# Reshaping a nanobody against an archaeal DUF5678 protein

The target is a DUF5678 domain-containing protein from a Candidatus Lokiarchaeota archaeon, possibly just one domain of it. The site spans a helical surface and the neighbouring strand and loop.

Target sequence: MDILNELGVDENRLTEIVKIHDESIRWMYENKKEIQELYAGKFIAIYNNEVIANHVNKTILFNKLKEKYSPQEVEEIFIDFINPKGYILIL

Starting nanobody: QVQLQESGGGLVQAGGSLRLSCAASGSTFSFSYMGWYRQAPGKQREFVAISLSTSTAYAGSVKGRFTISRDNAKNTVYLQMNSLEPEDTAVYYCNVYIGSQYYWGQGTQVTVSA

This is the structural model for those sequences.
């Protein structure tokens, strides 16, 4: 469990970030139809159950987020690419 | 249940390259966290690389030689391993965090000969 701490990675902060991202992913799935319709072919940024930004270029999106949010907030933002084909599984 | 399958391991001479893949099946849409770990014979499992959507981290022994990446369309994560050394010989495992749980693969053997 402490291997990450020995390498200088804060285990508690990592756990916090992944839990926040997991909630964003769950929210994205619950809203998949609308998100697919609005953002197919784009990268989106999700924070606090909301799409807060989008762009076709991931680097431009990321730079815009860094201008508006603190480094800690940027870590908590979840960025994903919305693929109109093949990414959505019918379960 | 999410299942992970690593592939791409094998025997390679020192200085060579390999690309490991970790494919998720069962149900996934996105990965928040992905990690690669390795376990050499007689040693404990050790950290190699992790990726979040906005950041990455590498063990010091592999930094500059290994690169973690993902292909969202294929629901697959990769570990590109360059400049391999005999000390990189190990079973390599991927893990991901999905649906409030960590999932681990079964491992793929990498053997680097002098």
């Amino acid at each position: 469990m402490d291997i990450l701490n020995e390498l200088g990675v804060d285990e508690n902060r990592l756990t916090e970030i992944v839990k926040i991202h997991d909630e964003s992913i769950r929210w994205m799935y619950e809203n998949k139809k609308e998100i697919q319709e609005l953002y197919a072919g784009k990268f989106i940024a999700i924070y606090n159950n909301e799409v807060i930004a989008n762009h076709v270029n991931k680097t431009i999106l990321f730079n815009k987020l860094k201008e508006k949010y603190s480094p800690q907030e940027v870590e908590e933002i979840f960025i994903d690419f919305i693929n109109p084909k093949g990414y959505i599984l019918i379960l | 249940q999410v299942q992970l399958q690593e592939s791409g391991g094998g025997l390679v001479q020192a200085g060579g390259s390999l690309r490991l893949s970790c494919a998720a099946s069962g149900s996934t849409f996105s990965f928040s966290y992905m990690g690669w770990y390795r376990q050499a014979p007689g040693k404990q499992r050790e950290f190699v690389a992790i990726s979040l959507s906005t950041s990455t981290a590498y063990a010091g022994s592999v930094k500059g030689r290994f690169t973690i990446s993902r292909d969202n369309a294929k629901n697959t994560v990769y570990l590109q391993m360059n400049s391999l050394e005999p000390e990189d010989t190990a079973v390599y495992y991927c893990n991901v965090y999905i649906g409030s749980q960590y999932y681990w693969g079964q491992g793929t053997q990498v053997t680097v000969s002098a």

All structures here are computer-generated, and all binding effects are predicted from them rather than measured. Numbering runs sequentially along each chain, not by an antibody scheme. Each round modifies the best design so far, the baseline.

## Round 1

How do F29Q, T54Y and S100D alter the interaction? They are predicted to diminish it.

Binder S100 hydrogen-bonds to target D22 and R26, so aspartate might be repelled by D22. The substitutions at 29 and 54 also replace packing side chains, and without a reliable pose the cause stays open.

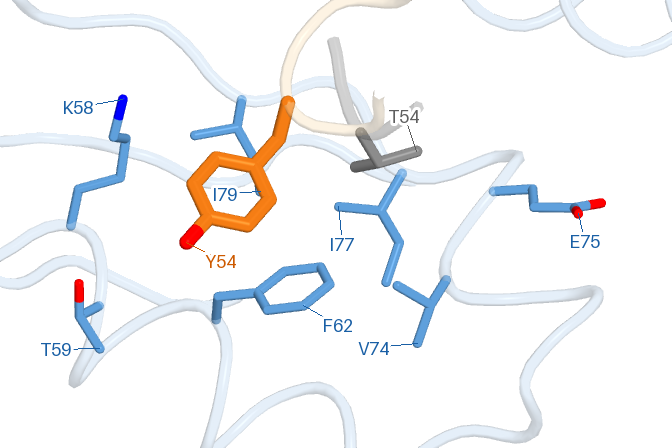
T54Y near target F62, V74 and I79, with the old side chain gray, the new one orange and target residues blue. Here and below, any dashes link polar atoms that lie close in one sampled model; the text counts only contacts that most of the models share.

## Round 2

How does F29W with L52I compare with the baseline? Its predicted affinity falls short.

Binder F29 rests on target L91, and binder L52 on target L14 and I17. Both replacements stay hydrophobic, suggesting a problem of shape, though the variant cannot be placed confidently.

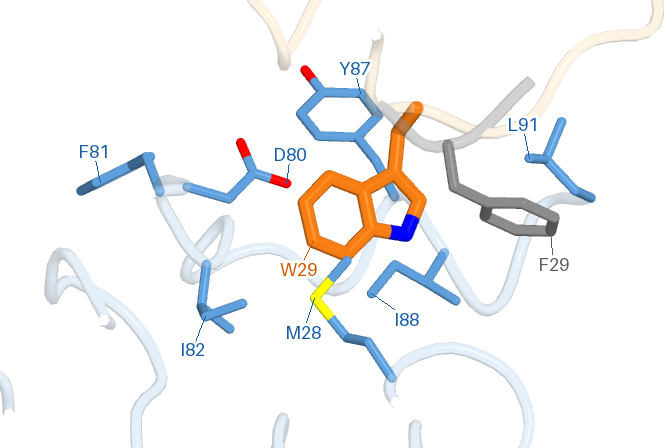
F29W near target M28, I88 and L91.

## Round 3

Do F31A and S32A reduce binding? No, predicted binding rises greatly, and both carry forward.

Binder S32 hydrogen-bonds to target H21, whereas alanine simply packs against H21 and D22. Binder position 31 only grazes the target either way. The pose shifts, bringing binder F29 against target R26. Smaller side chains may let CDR1, the first binding loop, settle better on the helix.

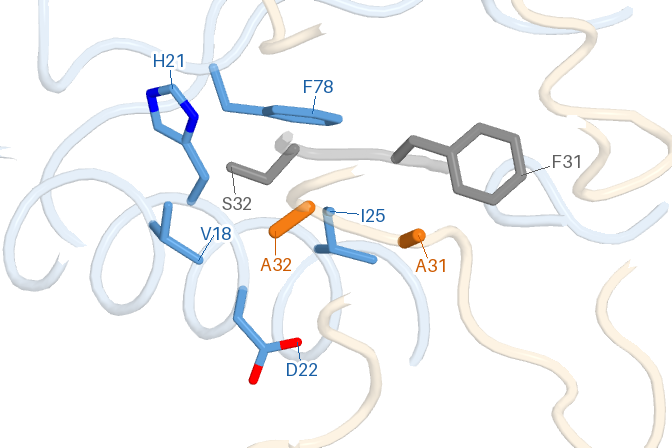
S32A and F31A beside target H21, D22, I25 and F78.

## Round 4

What do F29Y, A31F and I98R do to the interaction? They enhance it in the model, making a new baseline.

Binder I98 hardly reaches target D22, but positively charged arginine forms a salt bridge with it. Binder Y29 keeps contact with target R26 and Y29 and adds I25, while a shifted pose lets binder Y102 hydrogen-bond to target T15. Any of these may help; the restored binder F31 remains peripheral.

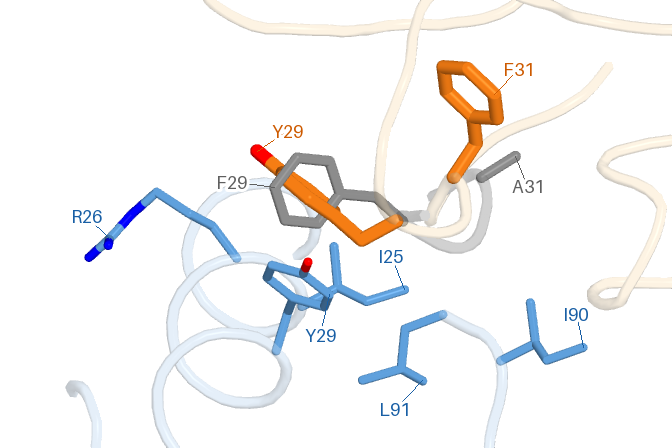
F29Y and A31F near target I25, R26 and Y29.

## Round 5

How does F31L with Y33F measure up? It falls far below the baseline in predicted affinity.

Binder position 31 still skims target I25, and 33 still lies against target V18. The missing ring or hydroxyl may matter, but the contacts do not explain the drop.

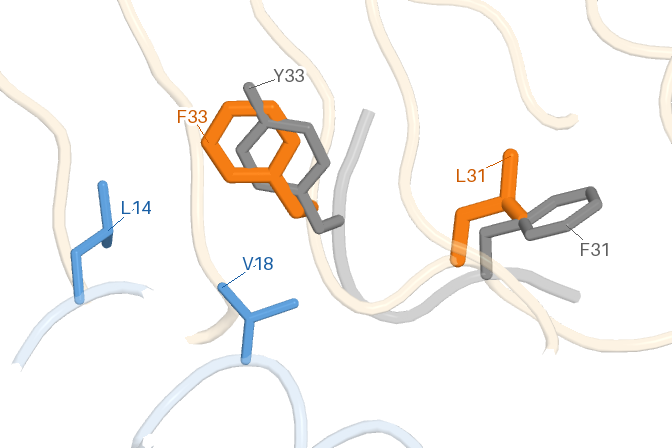
Y33F and F31L with target L14 and V18.

## Round 6

Do T28E and A32K reduce binding? Yes, the predicted loss is large.

Binder T28 is marginal, but A32 sits against target H21, where a long, charged lysine may not fit. No dependable pose emerges to check this.

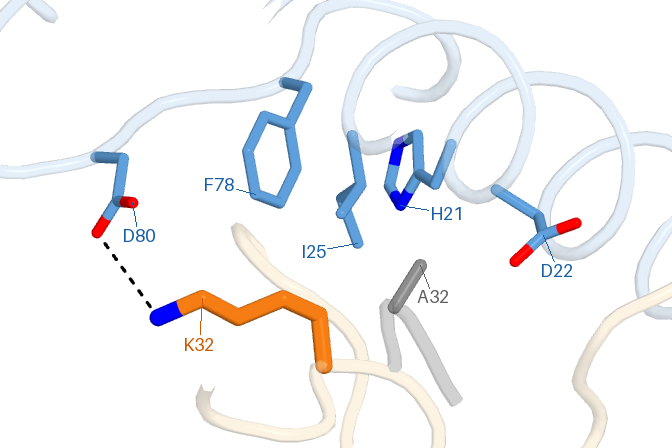
A32K among target H21, D22, I25 and F78.

## Round 7

How do S53D and Y97H affect the interaction? It is predicted to weaken sharply.

Binder S53 lies against target F78, and binder Y97 spans target V18, K19 and D22. A charge beside F78 or a smaller, more polar ring could spoil this packing, although the new pose is uncertain.

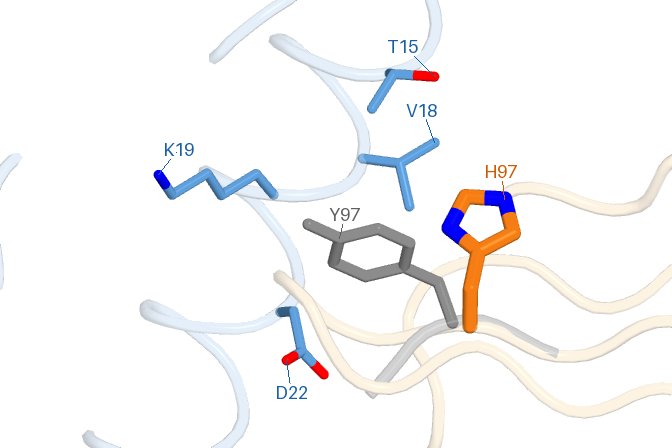
Y97H laid onto the earlier pose, beside target V18, K19 and D22.

## Round 8

Where does S53D with T54A stand against the baseline? Far behind in computed affinity.

Binder D53 swaps packing on target F78 for a salt bridge to K58. Binder A54, replacing a loosely engaged threonine, meets target F62, V74 and E75. These attractive contacts belong to a different pose, which may fit worse overall.

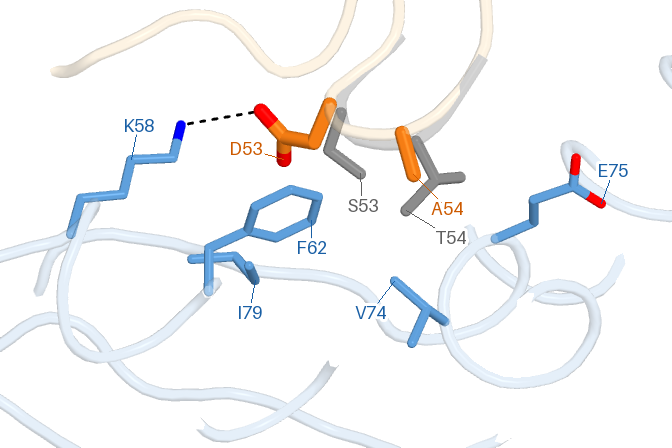
S53D and T54A near target K58, F62 and V74, with the old binder laid onto the new pose.

## Round 9

Do Y58V and Y97E weaken binding? Yes, predicted binding drops steeply.

Binder Y58 only brushes target E6, while glutamate at binder 97 would replace aromatic packing with negative charge near target D22. Repulsion is plausible, but there is no trustworthy pose.

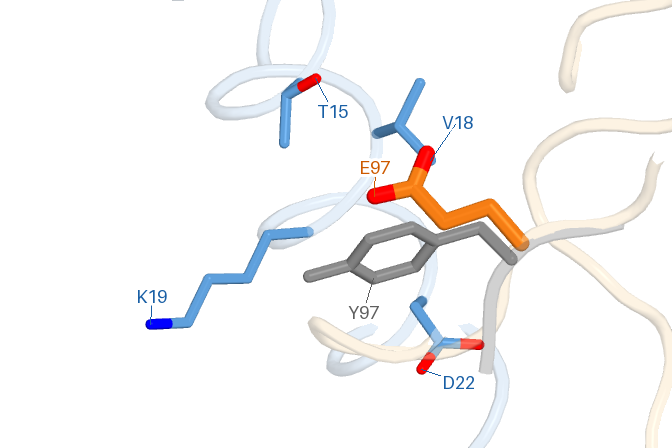
Y97E laid onto the earlier pose, near target V18, K19 and D22.

## Round 10

How do T28V, Y58N and G99R change the interaction? The modelled interaction is greatly diminished.

Binder positions 28 and 58 lose their faint contacts, while 99 keeps its backbone hydrogen bond to target D22. The likelier cost is a shifted pose, which breaks binder R98's salt bridge and pulls binder Y29 off target I25 and R26.

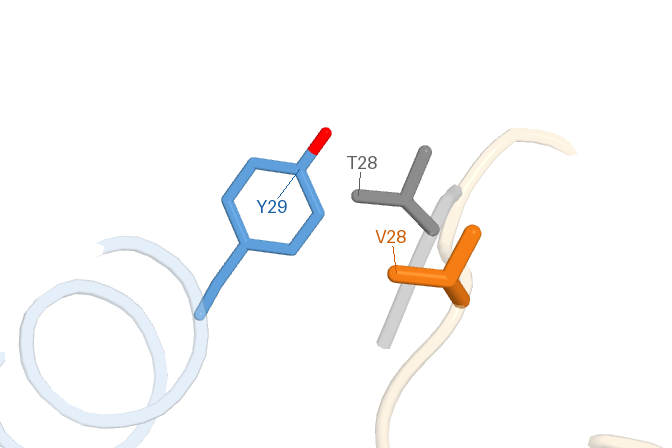
T28V near target Y29, with the old binder laid onto the new pose.

## Round 11

How does T54S with S55L compare? It outperforms the baseline in predicted affinity and replaces it.

Binder position 54 still only grazes target K58 and I79, and 55 has no lasting contact before or after. The contacts leave this gain unexplained.

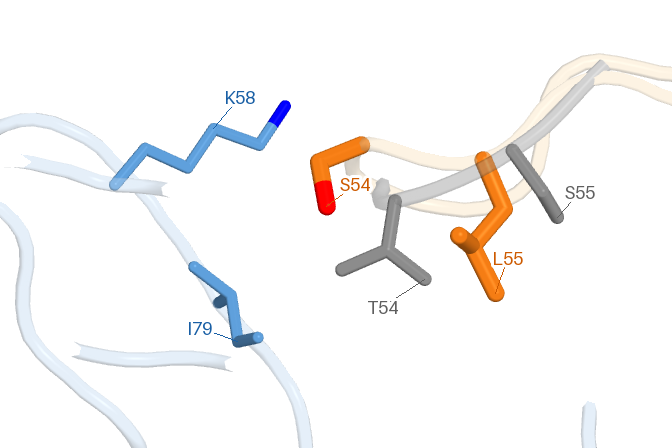
T54S and S55L with target K58 and I79.

## Round 12

Do A32V, S54E and R98L reduce binding? Yes, by a wide predicted margin.

Leucine cannot keep binder R98's salt bridge to target D22, and valine may crowd target H21 and F78. Glutamate adds charge at a lightly engaged position. With the pose unresolved, these remain suspects.

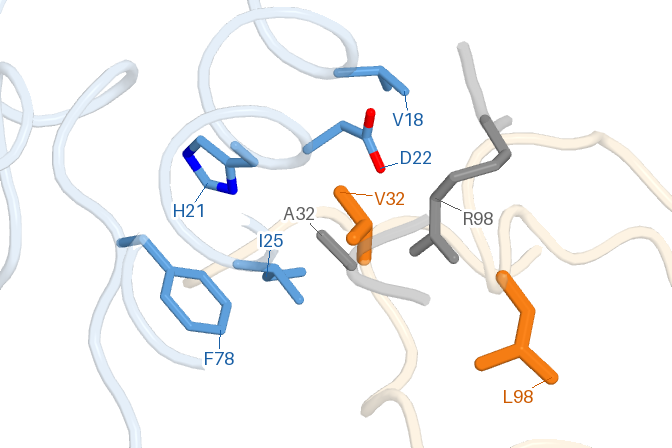
A32V and R98L near target H21, D22 and F78.

## Round 13

What happens to the interaction with A32L, L52I and S53D? It is predicted to be much weaker.

All three original binder residues touch target H21, with S53 donating or accepting a hydrogen bond. Added bulk, altered branching and charge may disrupt this cluster; no convincing pose results.

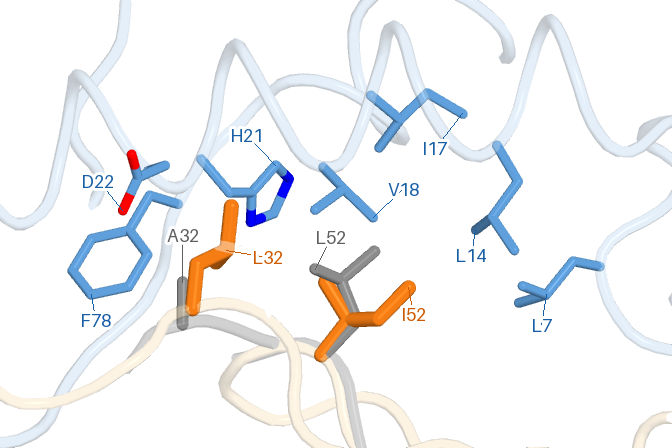
A32L and L52I laid onto the earlier pose, near target V18, H21 and F78.

## Round 14

How do Y33N, S53D and G99S fare against the baseline? Their expected affinity is far lower.

Binder positions 33 and 99 keep their contacts, but 53 trades its hydrogen bond with target H21 for one to I79's backbone. The shifted pose also separates binder L52 from target H21 and binder K63 from target E6, losses that may outweigh the new bond.

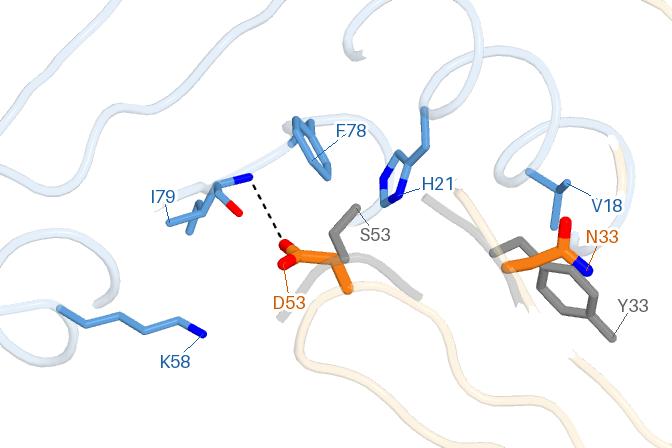
S53D and Y33N with target V18, H21, F78 and I79.

## Round 15

Do S100R and Y102I lower binding? Yes, the computed decline is large.

Binder S100 scarcely meets target K19, and arginine finds no steady partner. Isoleucine gives up binder Y102's hydrogen bond and packing with target T15, which may be the greater cost.

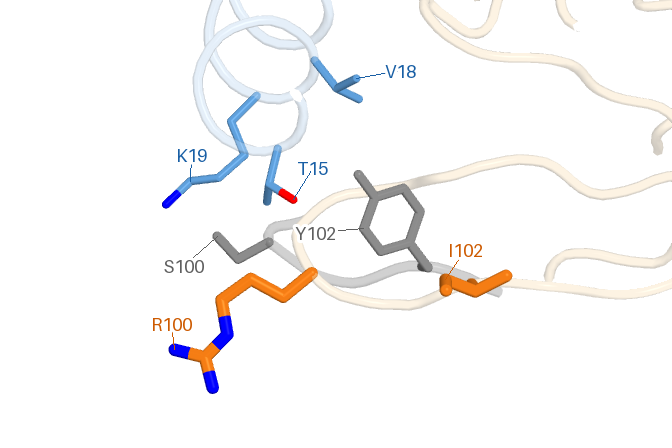
Y102I and S100R near target T15, V18 and K19.

## Round 16

How do A32M and L52G alter the interaction? They are predicted to diminish it severely.

Methionine may overfill the space by target H21 and F78, while glycine removes the side chain covering target V18 and H21. The variant's placement is too uncertain to tell.

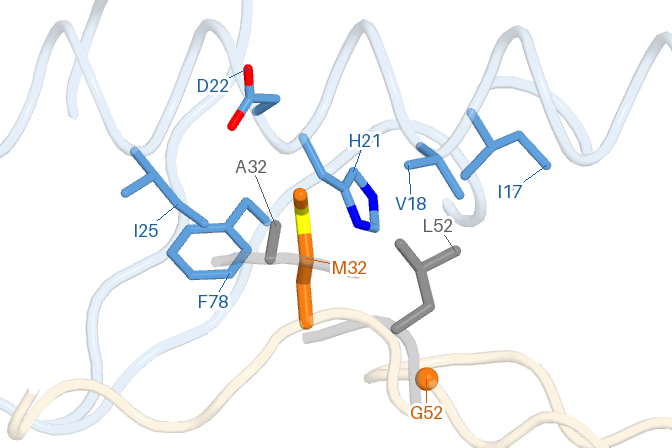
A32M and L52G among target V18, H21 and F78.

## Round 17

How does T28Y with Y97D compare with the baseline? Its predicted affinity falls far short.

Binder T28 makes only glancing contact with target Y29. Aspartate at binder 97 removes the ring covering target V18 and K19 and may repel D22, though no reliable pose confirms it.

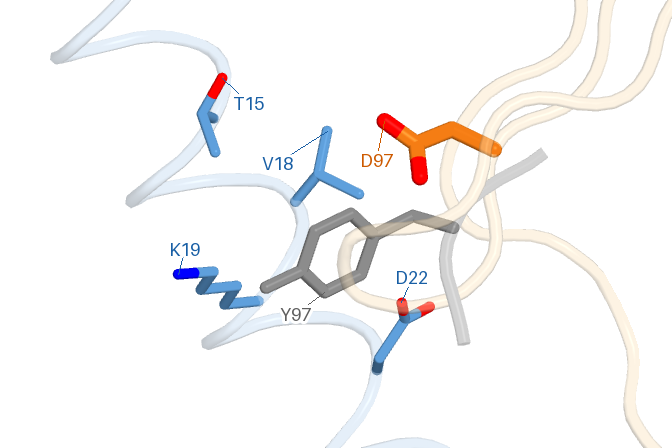
Y97D beside target V18, K19 and D22.

## What this target wants

The best design comes from round 11. It carries F29Y, S32A, T54S, S55L and I98R, and is predicted to bind far better than the start.

Final nanobody: QVQLQESGGGLVQAGGSLRLSCAASGSTYSFAYMGWYRQAPGKQREFVAISLSSLTAYAGSVKGRFTISRDNAKNTVYLQMNSLEPEDTAVYYCNVYRGSQYYWGQGTQVTVSA

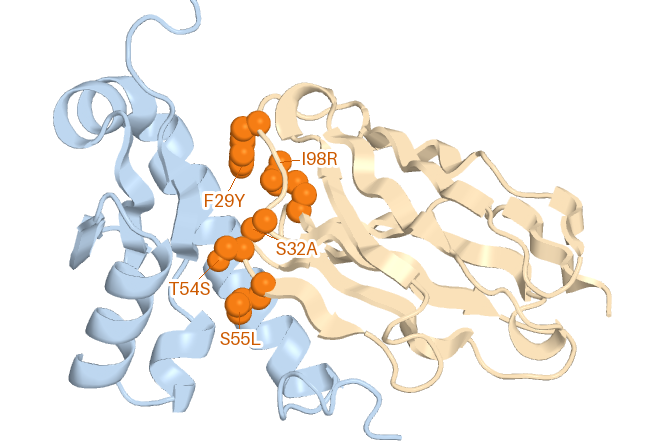
The final complex, with the target pale blue, the binder pale orange and side chains that differ from the start as orange spheres.

Because substitutions always come in groups, individual preferences are inferences. The predictions favor aromatic and hydrophobic cover along the helix: binder Y29 on target I25, R26 and Y29, and binder Y33, L52 and Y97 around target V18. Beside target H21 and F78, they favor small, neutral binder residues, A32 and S53. Binder F47 and I50 extend the packing to target I3, L4, L7 and L14.

The favored polar contacts pair target D22 with binder R98's positive charge and G99's backbone, target T15 with binder Y102, and target E6 with binder K63.

The predictions disfavor every tested combination that enlarges binder A32, replaces L52 or Y97, or puts aspartate at 53. They also caution against valuing a new salt bridge or hydrogen bond without checking what the rest of the interface loses.